Nanobody mutants against an MPN domain-containing protein

The target is an MPN domain-containing protein, or possibly one domain of it: MKKISDIPESDRPREKLQQKGAEALSDPELMAVLLGKGTVRHDVLYIAERVVKTLDVAGSKPDLKELLAIDGVGPAKATLIAAALEFVRRRIRPEGLRIASPSDVLPIIRHYADRKQEHFLCISLNGANEVIASRVVSVGLVNRTQVHPREVFADPITDRATAIIVAHNHPSGSLKPSKEDMEVTRQLKSAGGILGICLLDHIIFNGKGYYSFSDDGKI

The starting nanobody, numbered sequentially like the target: QVQLQESGGGLVQPGGSLRLSCAASGFTISSRRMNWVRQAPGEGREWVSSISSQQGYINYADSVKGRFTIARDNVKNTLYLLMDSLKSDDTAVYYCARGPIGYYWDPDYFDSWGQGTQVTVSS

Modelled complex:
């Protein structure tokens, strides 16, 4: 793991934000700016990466116990993170975001496009096709073992979702669905039919574009 | 053999209208995302509008939103661009282009291009 002291000053998170703007920072870099400093045991980038990983799994809002379990996150950092998430939730209101087309999903998923591993996401929707939550289901190659219906639908059932959209990035660049992508999609559609939680789309994306199973007539 | 042939360009006064057509052969027009791209003299290519494959989702560049309308006729296998309220800035060669599988933002990924049709807006 790279320490801040190993980074040129202009590439350090706070300095990078000042010179290039917040949009230029990765999620761990943004979190590092928010956290301010590390601890005796861990520098701030290490802590930030662990916080981002926890947030990816928890969807919209982890509880305080989940935050405190992160090595390097004590009460002060945990309350800071919780307050920041609640402040953003109140100002942005993601629960009102309506999905009418594949491109409406991009603001939710775009920041995963540059991750080096595949991240498989599930977006829960209510009966008006408004986003309830977005969560990372698995990290690594997409296949039927890693992306099983029991893993994908667990949280949407708790959300009382009526529909989901799933998405994953292709780090190596092709937007064509693989054979495994096709099989996962078919399996999730079938399971969704049984559960009453409709699979509306599967989106494959990278930094240059996206592919929609629904738009291609494959769902 | 995939072919795209544009027509309907011409000279028009500011505020006028034109309808461009793109006849497609060698593939079903609804099987791929179809695009209009324009190139003004001395400029790079500018994406104008697209319509997605099966579901027909439509997108416009901000510069033309509200003035241009993209449509397709699956029976005639033809793509259209209805251009209203034309301005001098709309002067360009307009190309019909087929996207690859997926939706790529950069026109360099489009895999078939027509020859283009000239639109000139001048007083």
């Amino acid at each position: 793991m790279k320490k801040i002291s190993d980074i040129p000053e202009s590439d350090r998170p706070r300095e990078k934000l000042q010179q290039k703007g917040a949009e230029a920072l990765s999620d761990p870099e943004l979190m590092a700016v928010l956290l301010g400093k590390g601890t005796v045991r861990h520098d701030v980038l290490y802590i930030a990466e662990r916080v981002v990983k926890t947030l990816d799994v928890a969807g919209s809002k982890p509880d305080l116990k989940e935050l405190l379990a992160i090595d390097g996150v004590g009460p002060a950092k945990a309350t800071l993170i919780a307050a920041a998430l609640e402040f953003v939730r109140r100002r942005i209101r993601p629960e009102g975001l309506r999905i009418a087309s594949p491109s409406d999903v991009l603001p939710i998923i775009r920041h995963y496009a540059d991750r080096k591993q595949e991240h498989f996401l599930c977006i829960s929707l209510n009966g008006a096709n408004e986003v309830i939550a977005s969560r990372v289901v698995s990290v690594g190659l997409v296949n039927r073992t890693q992306v099983h219906p029991r893993e994908v639908f667990a949280d949407p059932i708790t959300d009382r979702a009526t529909a989901i959209i799933v998405a994953h990035n292709h780090p190596s660049g092709s937007l064509k669905p693989s054979k495994e992508d096709m099989e996962v999609t078919r399996q999730l559609k079938s399971a969704g039919g049984i559960l009453g939680i409709c699979l509306l789309d599967h989106i494959i994306f990278n930094g240059k574009g996206y592919y929609s199973f629904s738009d291609d007539g494959k769902i | 053999q995939v072919q795209l042939q544009e027509s309907g360009g011409g000279l028009v006064q500011p505020g006028g209208s034109l309808r461009l057509s793109c006849a497609a052969s060698g593939f079903t027009i609804s099987s791929r995302r179809m695009n209009w791209v324009r190139q003004a003299p001395g400029e790079g290519r500018e994406w104008v509008s697209s319509i997605s494959s099966q579901q027909g989702y439509i997108n416009y560049a901000d510069s033309v939103k509200g003035r241009f309308t993209i449509a397709r006729d699956n029976v005639k296998n033809t793509l259209y661009l209805l251009m209203d309220s034309l301005k001098s800035d709309d002067t360009a060669v307009y190309y019909c282009a087929r996207g690859p599988i997926g939706y790529y933002w950069d026109p360099d990924y489009f895999d078939s291009w027509g020859q283009g049709t000239q639109v000139t807006v001048s007083s």

Every structure and effect described here is predicted, and none comes from a measurement.

1. Q: The nanobody's Tyr103, in CDR3, lies against the target's Tyr210, and their backbones share a hydrogen bond. What does Y103F do? A: The mutant ranks lower than its parent, the starting design, and is set aside. It cannot be placed reliably on the target. Phenylalanine lacks only the hydroxyl, so that group seems to matter, although the parent's contacts do not show why.

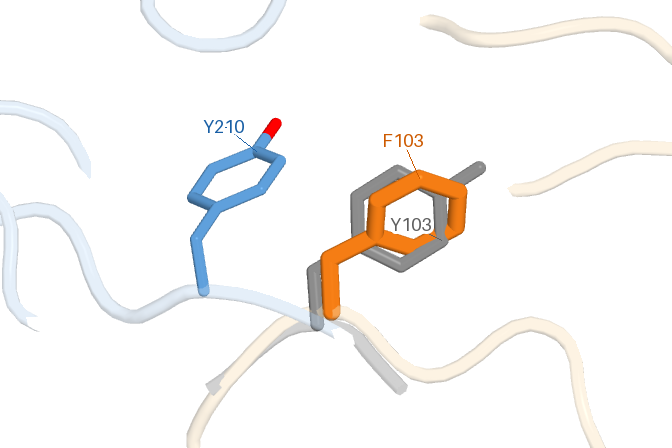
Y103F is shown with the old side chain in gray, the new one in orange and the target's Tyr210 in blue. The close-ups each come from a single predicted structure, whose polar contacts are dashed; the text counts only contacts that most of the models share.

2. Q: In CDR2, Gln54 touches the target's Asp215 and Asp216, while Gln55 rests on Asp215 and hydrogen-bonds to the backbone of Ser214. Both also bond to Asp215 through their own backbones. How do Q54R and Q55R fare together? A: The ranking is essentially unchanged, and the parent stays. Both backbone bonds persist, Arg54 touches Asp216, and Arg55 bonds to Ser214. The arginines appear to do much the same job as the glutamines, with no net gain from their charge.

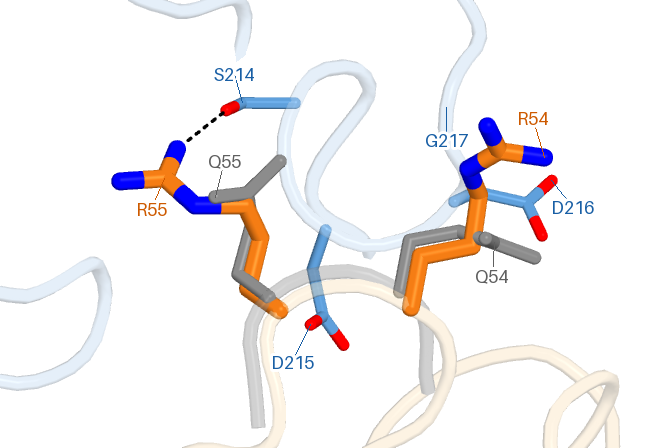
Q54R and Q55R appear with the target's Ser214, Asp215, Asp216 and Gly217.

3. Q: Ile101 in CDR3 sits against Tyr211, on a strand of the target. What follows from I101P? A: The mutation is computed to be unfavorable and is dropped. No dependable model of the complex emerges. Proline may cover the aromatic ring less well than isoleucine, or its restricted backbone may bend the loop.

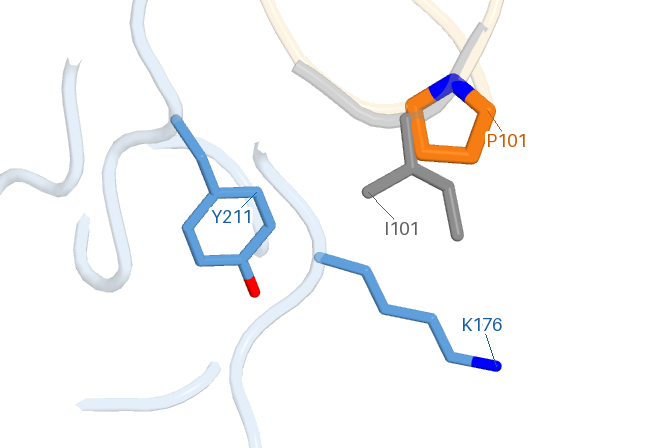
I101P is drawn with the target's Lys176 and Tyr211.

4. Q: Gly102 in CDR3 only grazes the target's Tyr210 and Tyr211. What is the effect of G102N? A: It is expected to reduce affinity greatly, so glycine stays. The mutant's position on the target is uncertain. There may be no room for a side chain here, or the loop may need backbone angles that glycine adopts most easily.

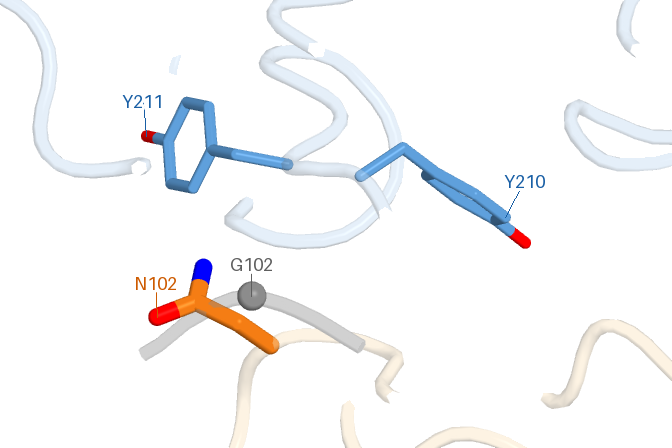
G102N is shown with the target's Tyr210 and Tyr211.

5. Q: Ser53 in CDR2 hydrogen-bonds to the target's Asp215 through both its side chain and its backbone. How does S53G compare? A: It ranks about level with the parent and is not adopted. Only the bond from the nanobody's backbone remains at this position, which suggests that the serine hydroxyl adds little overall.

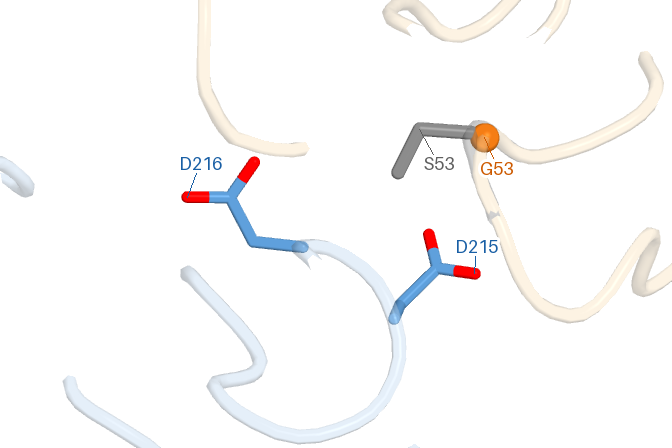
S53G appears with the target's Asp215 and Asp216.

6. Q: Tyr109 in CDR3 leans on Lys208, in a target loop, and hydrogen-bonds to it. What happens with Y109E? A: The modelled interface improves, and this mutant becomes the parent. Glu109 forms a salt bridge with Lys208. A negative carboxylate probably suits the positive lysine better than a neutral tyrosine does.

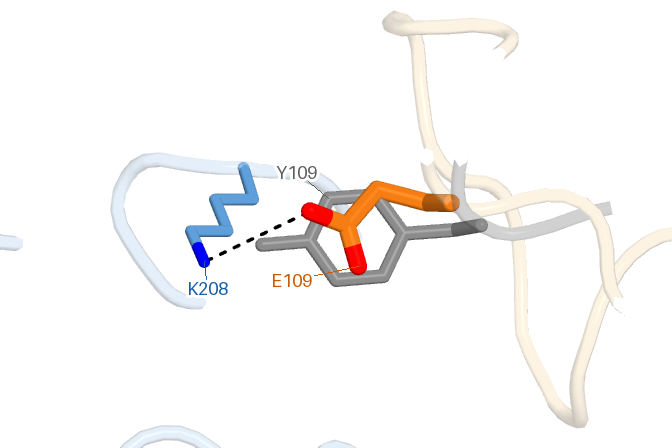
Y109E is drawn with the target's Lys208.

7. Q: The nanobody's Gln54 now touches the target's Asp215, Asp216 and Gly217, while Tyr104 in CDR3 rests against the target's Leu175 and Lys208. What comes of pairing Q54R with Y104Q? A: The mutant ranks far lower, and neither mutation is kept. It has no reliable pose. Since Q54R is tolerated in mutant 2, suspicion falls on losing the Tyr104 ring, which can cover leucine and the hydrocarbon part of lysine. However, Y104Q is not tested alone.

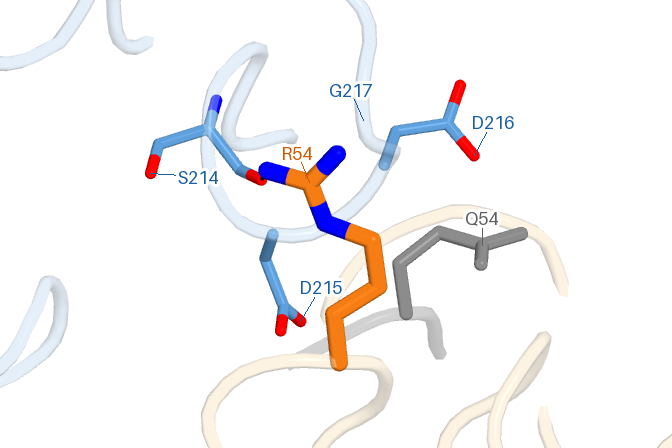
Q54R is shown with the target's Ser214, Asp215, Asp216 and Gly217.

8. Q: The parent's Glu109 is salt-bridged to the target's Lys208. What does shortening it with E109D do? A: The mutation is computed to be roughly neutral, and glutamate stays. Asp109 touches Lys208 and preserves the salt bridge, so charge seems to matter more here than exact reach.

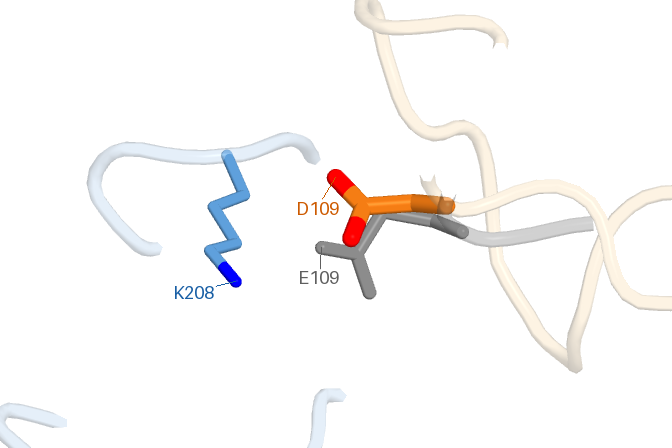
E109D appears with the target's Lys208.

9. Q: Arg33 in CDR1 makes only glancing contact with the target's Tyr210 and Asp215. How does R33A fare? A: It is expected to enhance affinity and is carried forward with Y109E. Ala33 has no persistent contact with the target, so direct contacts do not explain the gain. Removing a bulky, charged side chain may let the neighboring loops settle more easily.

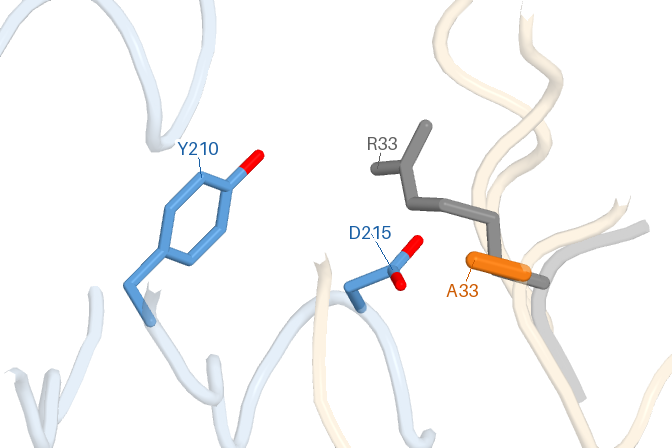
R33A is drawn with the target's Tyr210 and Asp215.

10. Q: Tyr57 in CDR2 lies across the target's Ser101, Pro102 and Asp215. What is the result of Y57H? A: The modelled interface deteriorates, and the parent is retained. His57 still touches Ser101 and Pro102 and gains a hydrogen bond to Asp215, but the nanobody's Ser53 and Gln55 lose bonds to that aspartate. The smaller, more polar ring may disturb how the rest of CDR2 holds it.

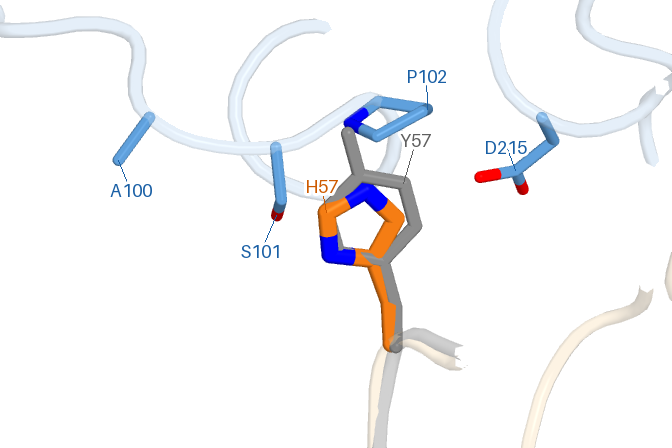
Y57H is shown with the target's Ala100, Ser101, Pro102 and Asp215.

11. Q: The nanobody's Gln55 hydrogen-bonds to the target's backbone at Ser214, rests on Asp215 and bonds to that aspartate through its own backbone. What does Q55G do? A: It is computed to be strongly unfavorable and is discarded. Gly55 hardly reaches Asp215, and the neighboring Gln54 loses its backbone bond to that residue. Glycine removes the side-chain contacts and probably loosens the loop as well.

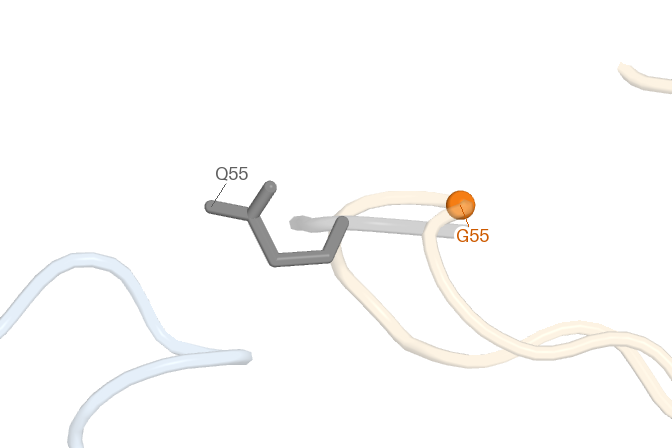
Q55G is shown with the parent nanobody laid onto the mutant's pose.

12. Q: The parent's Gln55 engages the target's Ser214 and Asp215, whereas Gly99 in CDR3 has no lasting target contact. How do Q55K and G99A fare together? A: The mutant ranks higher and becomes the parent. Lys55 hydrogen-bonds to Ser214, lies along Ser214 and Asp215, and keeps a backbone bond to Asp215. Ala99 gains no steady contact. Lysine may suit this acidic helix, and alanine may stiffen CDR3, but their contributions cannot be separated.

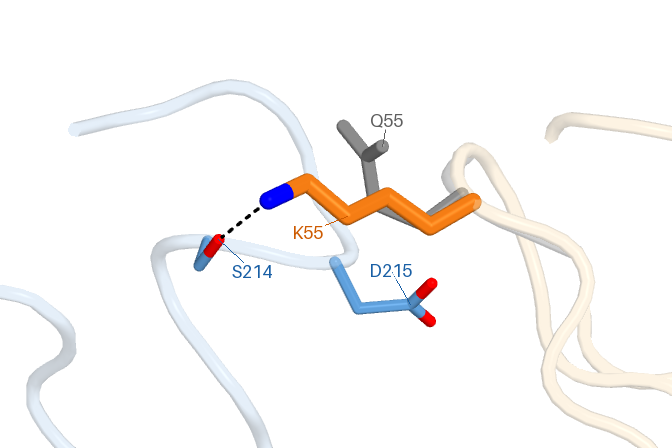
Q55K appears with the target's Ser214 and Asp215.

13. Q: The nanobody's Tyr57 covers the target's Ser101, Pro102 and Asp215, and its Glu109 pairs with the target's Lys208. What follows from Y57F with E109V? A: Together they are expected to reduce affinity, and both are dropped. Phe57 keeps the ring's contacts, while Val109 scarcely meets Lys208, which forms a salt bridge with the nanobody's Asp106 instead. Losing the charge at position 109 is the likelier cause, though the missing tyrosine hydroxyl could contribute.

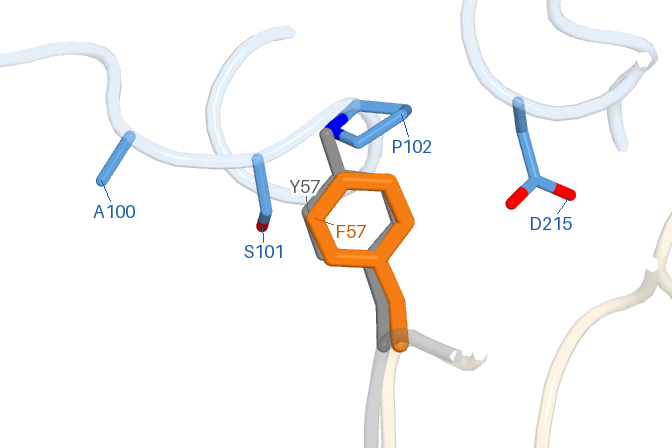
Y57F is drawn with the target's Ala100, Ser101, Pro102 and Asp215.

14. Q: The parent's Lys55 touches and hydrogen-bonds to the target's Ser214 and Asp215. What happens with K55G? A: The modelled interface deteriorates sharply, so lysine stays. Gly55 merely brushes Asp215, and the nanobody's Ser53 and Gln54 lose their bonds to that residue's backbone. As with Q55G, the loop appears to need a side chain here to stay seated.

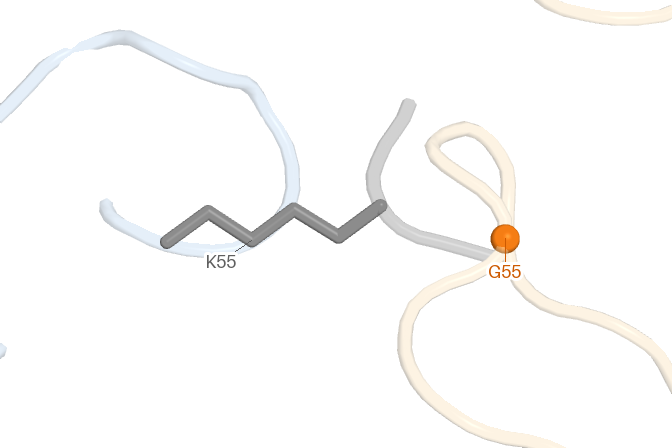
K55G is shown with the parent nanobody superimposed on the mutant's pose.

15. Q: The ring of the nanobody's Tyr57 spans the target's Ser101, Pro102 and Asp215. How does Y57T compare? A: It ranks far lower and is not kept. Thr57 hydrogen-bonds to Asp215 but no longer rests on Ser101 or Pro102. The nanobody's Ser53 gives up its bonds to Asp215 and bonds to the target's Asp216 instead. Taken with Y57H, this suggests that a large ring helps position CDR2 in a way that a new hydrogen bond cannot replace.

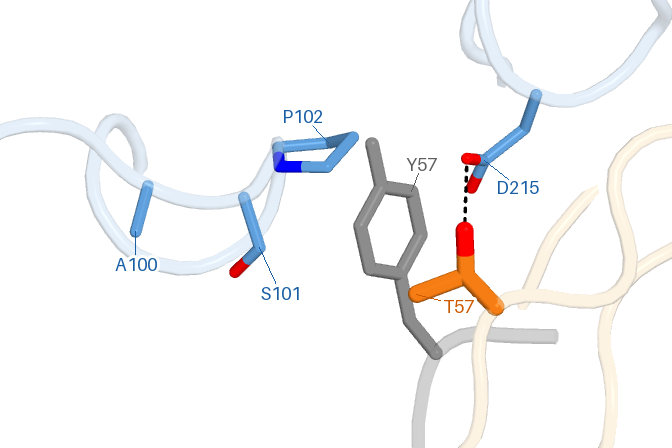
Y57T appears with the target's Ala100, Ser101, Pro102 and Asp215.

16. Q: Ser52 in CDR2 hydrogen-bonds to the target's Asp215. What is the effect of S52R? A: The mutation is computed to be highly unfavorable, and serine stays. Arg52 touches Asp215 and bonds to the target's Tyr210, while the nanobody's Ser53 and Lys55 lose bonds to Asp215. Despite its complementary charge, arginine is probably too large to fit without displacing the loop.

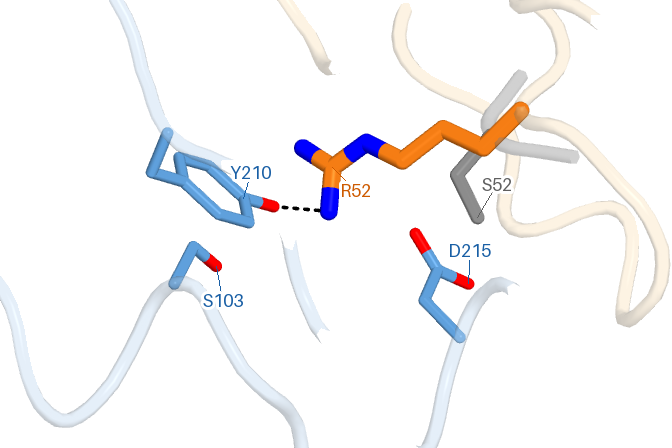
S52R is drawn with the target's Ser103, Tyr210 and Asp215.

The best design overall is mutant 12, which carries R33A, Q55K, G99A and Y109E. It ranks far higher than the start, and its interface is predicted with confidence.

Its sequence is: QVQLQESGGGLVQPGGSLRLSCAASGFTISSRAMNWVRQAPGEGREWVSSISSQKGYINYADSVKGRFTIARDNVKNTLYLLMDSLKSDDTAVYYCARAPIGYYWDPDEFDSWGQGTQVTVSS

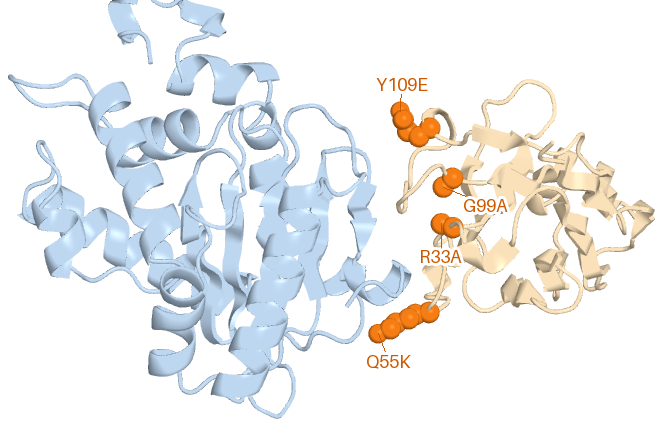
The whole final complex is shown with the target in pale blue, the nanobody in pale orange and the side chains that differ from the start as orange spheres.

The predictions favor a binder that holds two parts of this target. CDR2 surrounds the target's Asp215 with hydrogen bonds, often from the backbone. This appears to work best with a small polar serine at binder position 52, a large aromatic ring at 57 and a long polar side chain at 55, where the best design has lysine. Positions 53 and 54 seem more tolerant.

CDR3 runs along the target from Gly207 to Tyr211. Here the predictions favor keeping the binder's hydrophobic Ile101, compact Gly102 and aromatic Tyr103, and probably Tyr104, with either acidic residue at 109 to meet the target's Lys208. The binder's Trp105 touches the target's Leu106 and Gly207 through Tyr210, but is never varied. Alanine is preferred to arginine at binder position 33, while alanine at 99 is supported only in combination with Lys55.

The predictions argue against glycine at 55, proline at 101, a bulky residue at 52 and a larger one at 102. They also disfavor gaining a local hydrogen bond at the cost of the network that CDR2 already forms around the target's Asp215.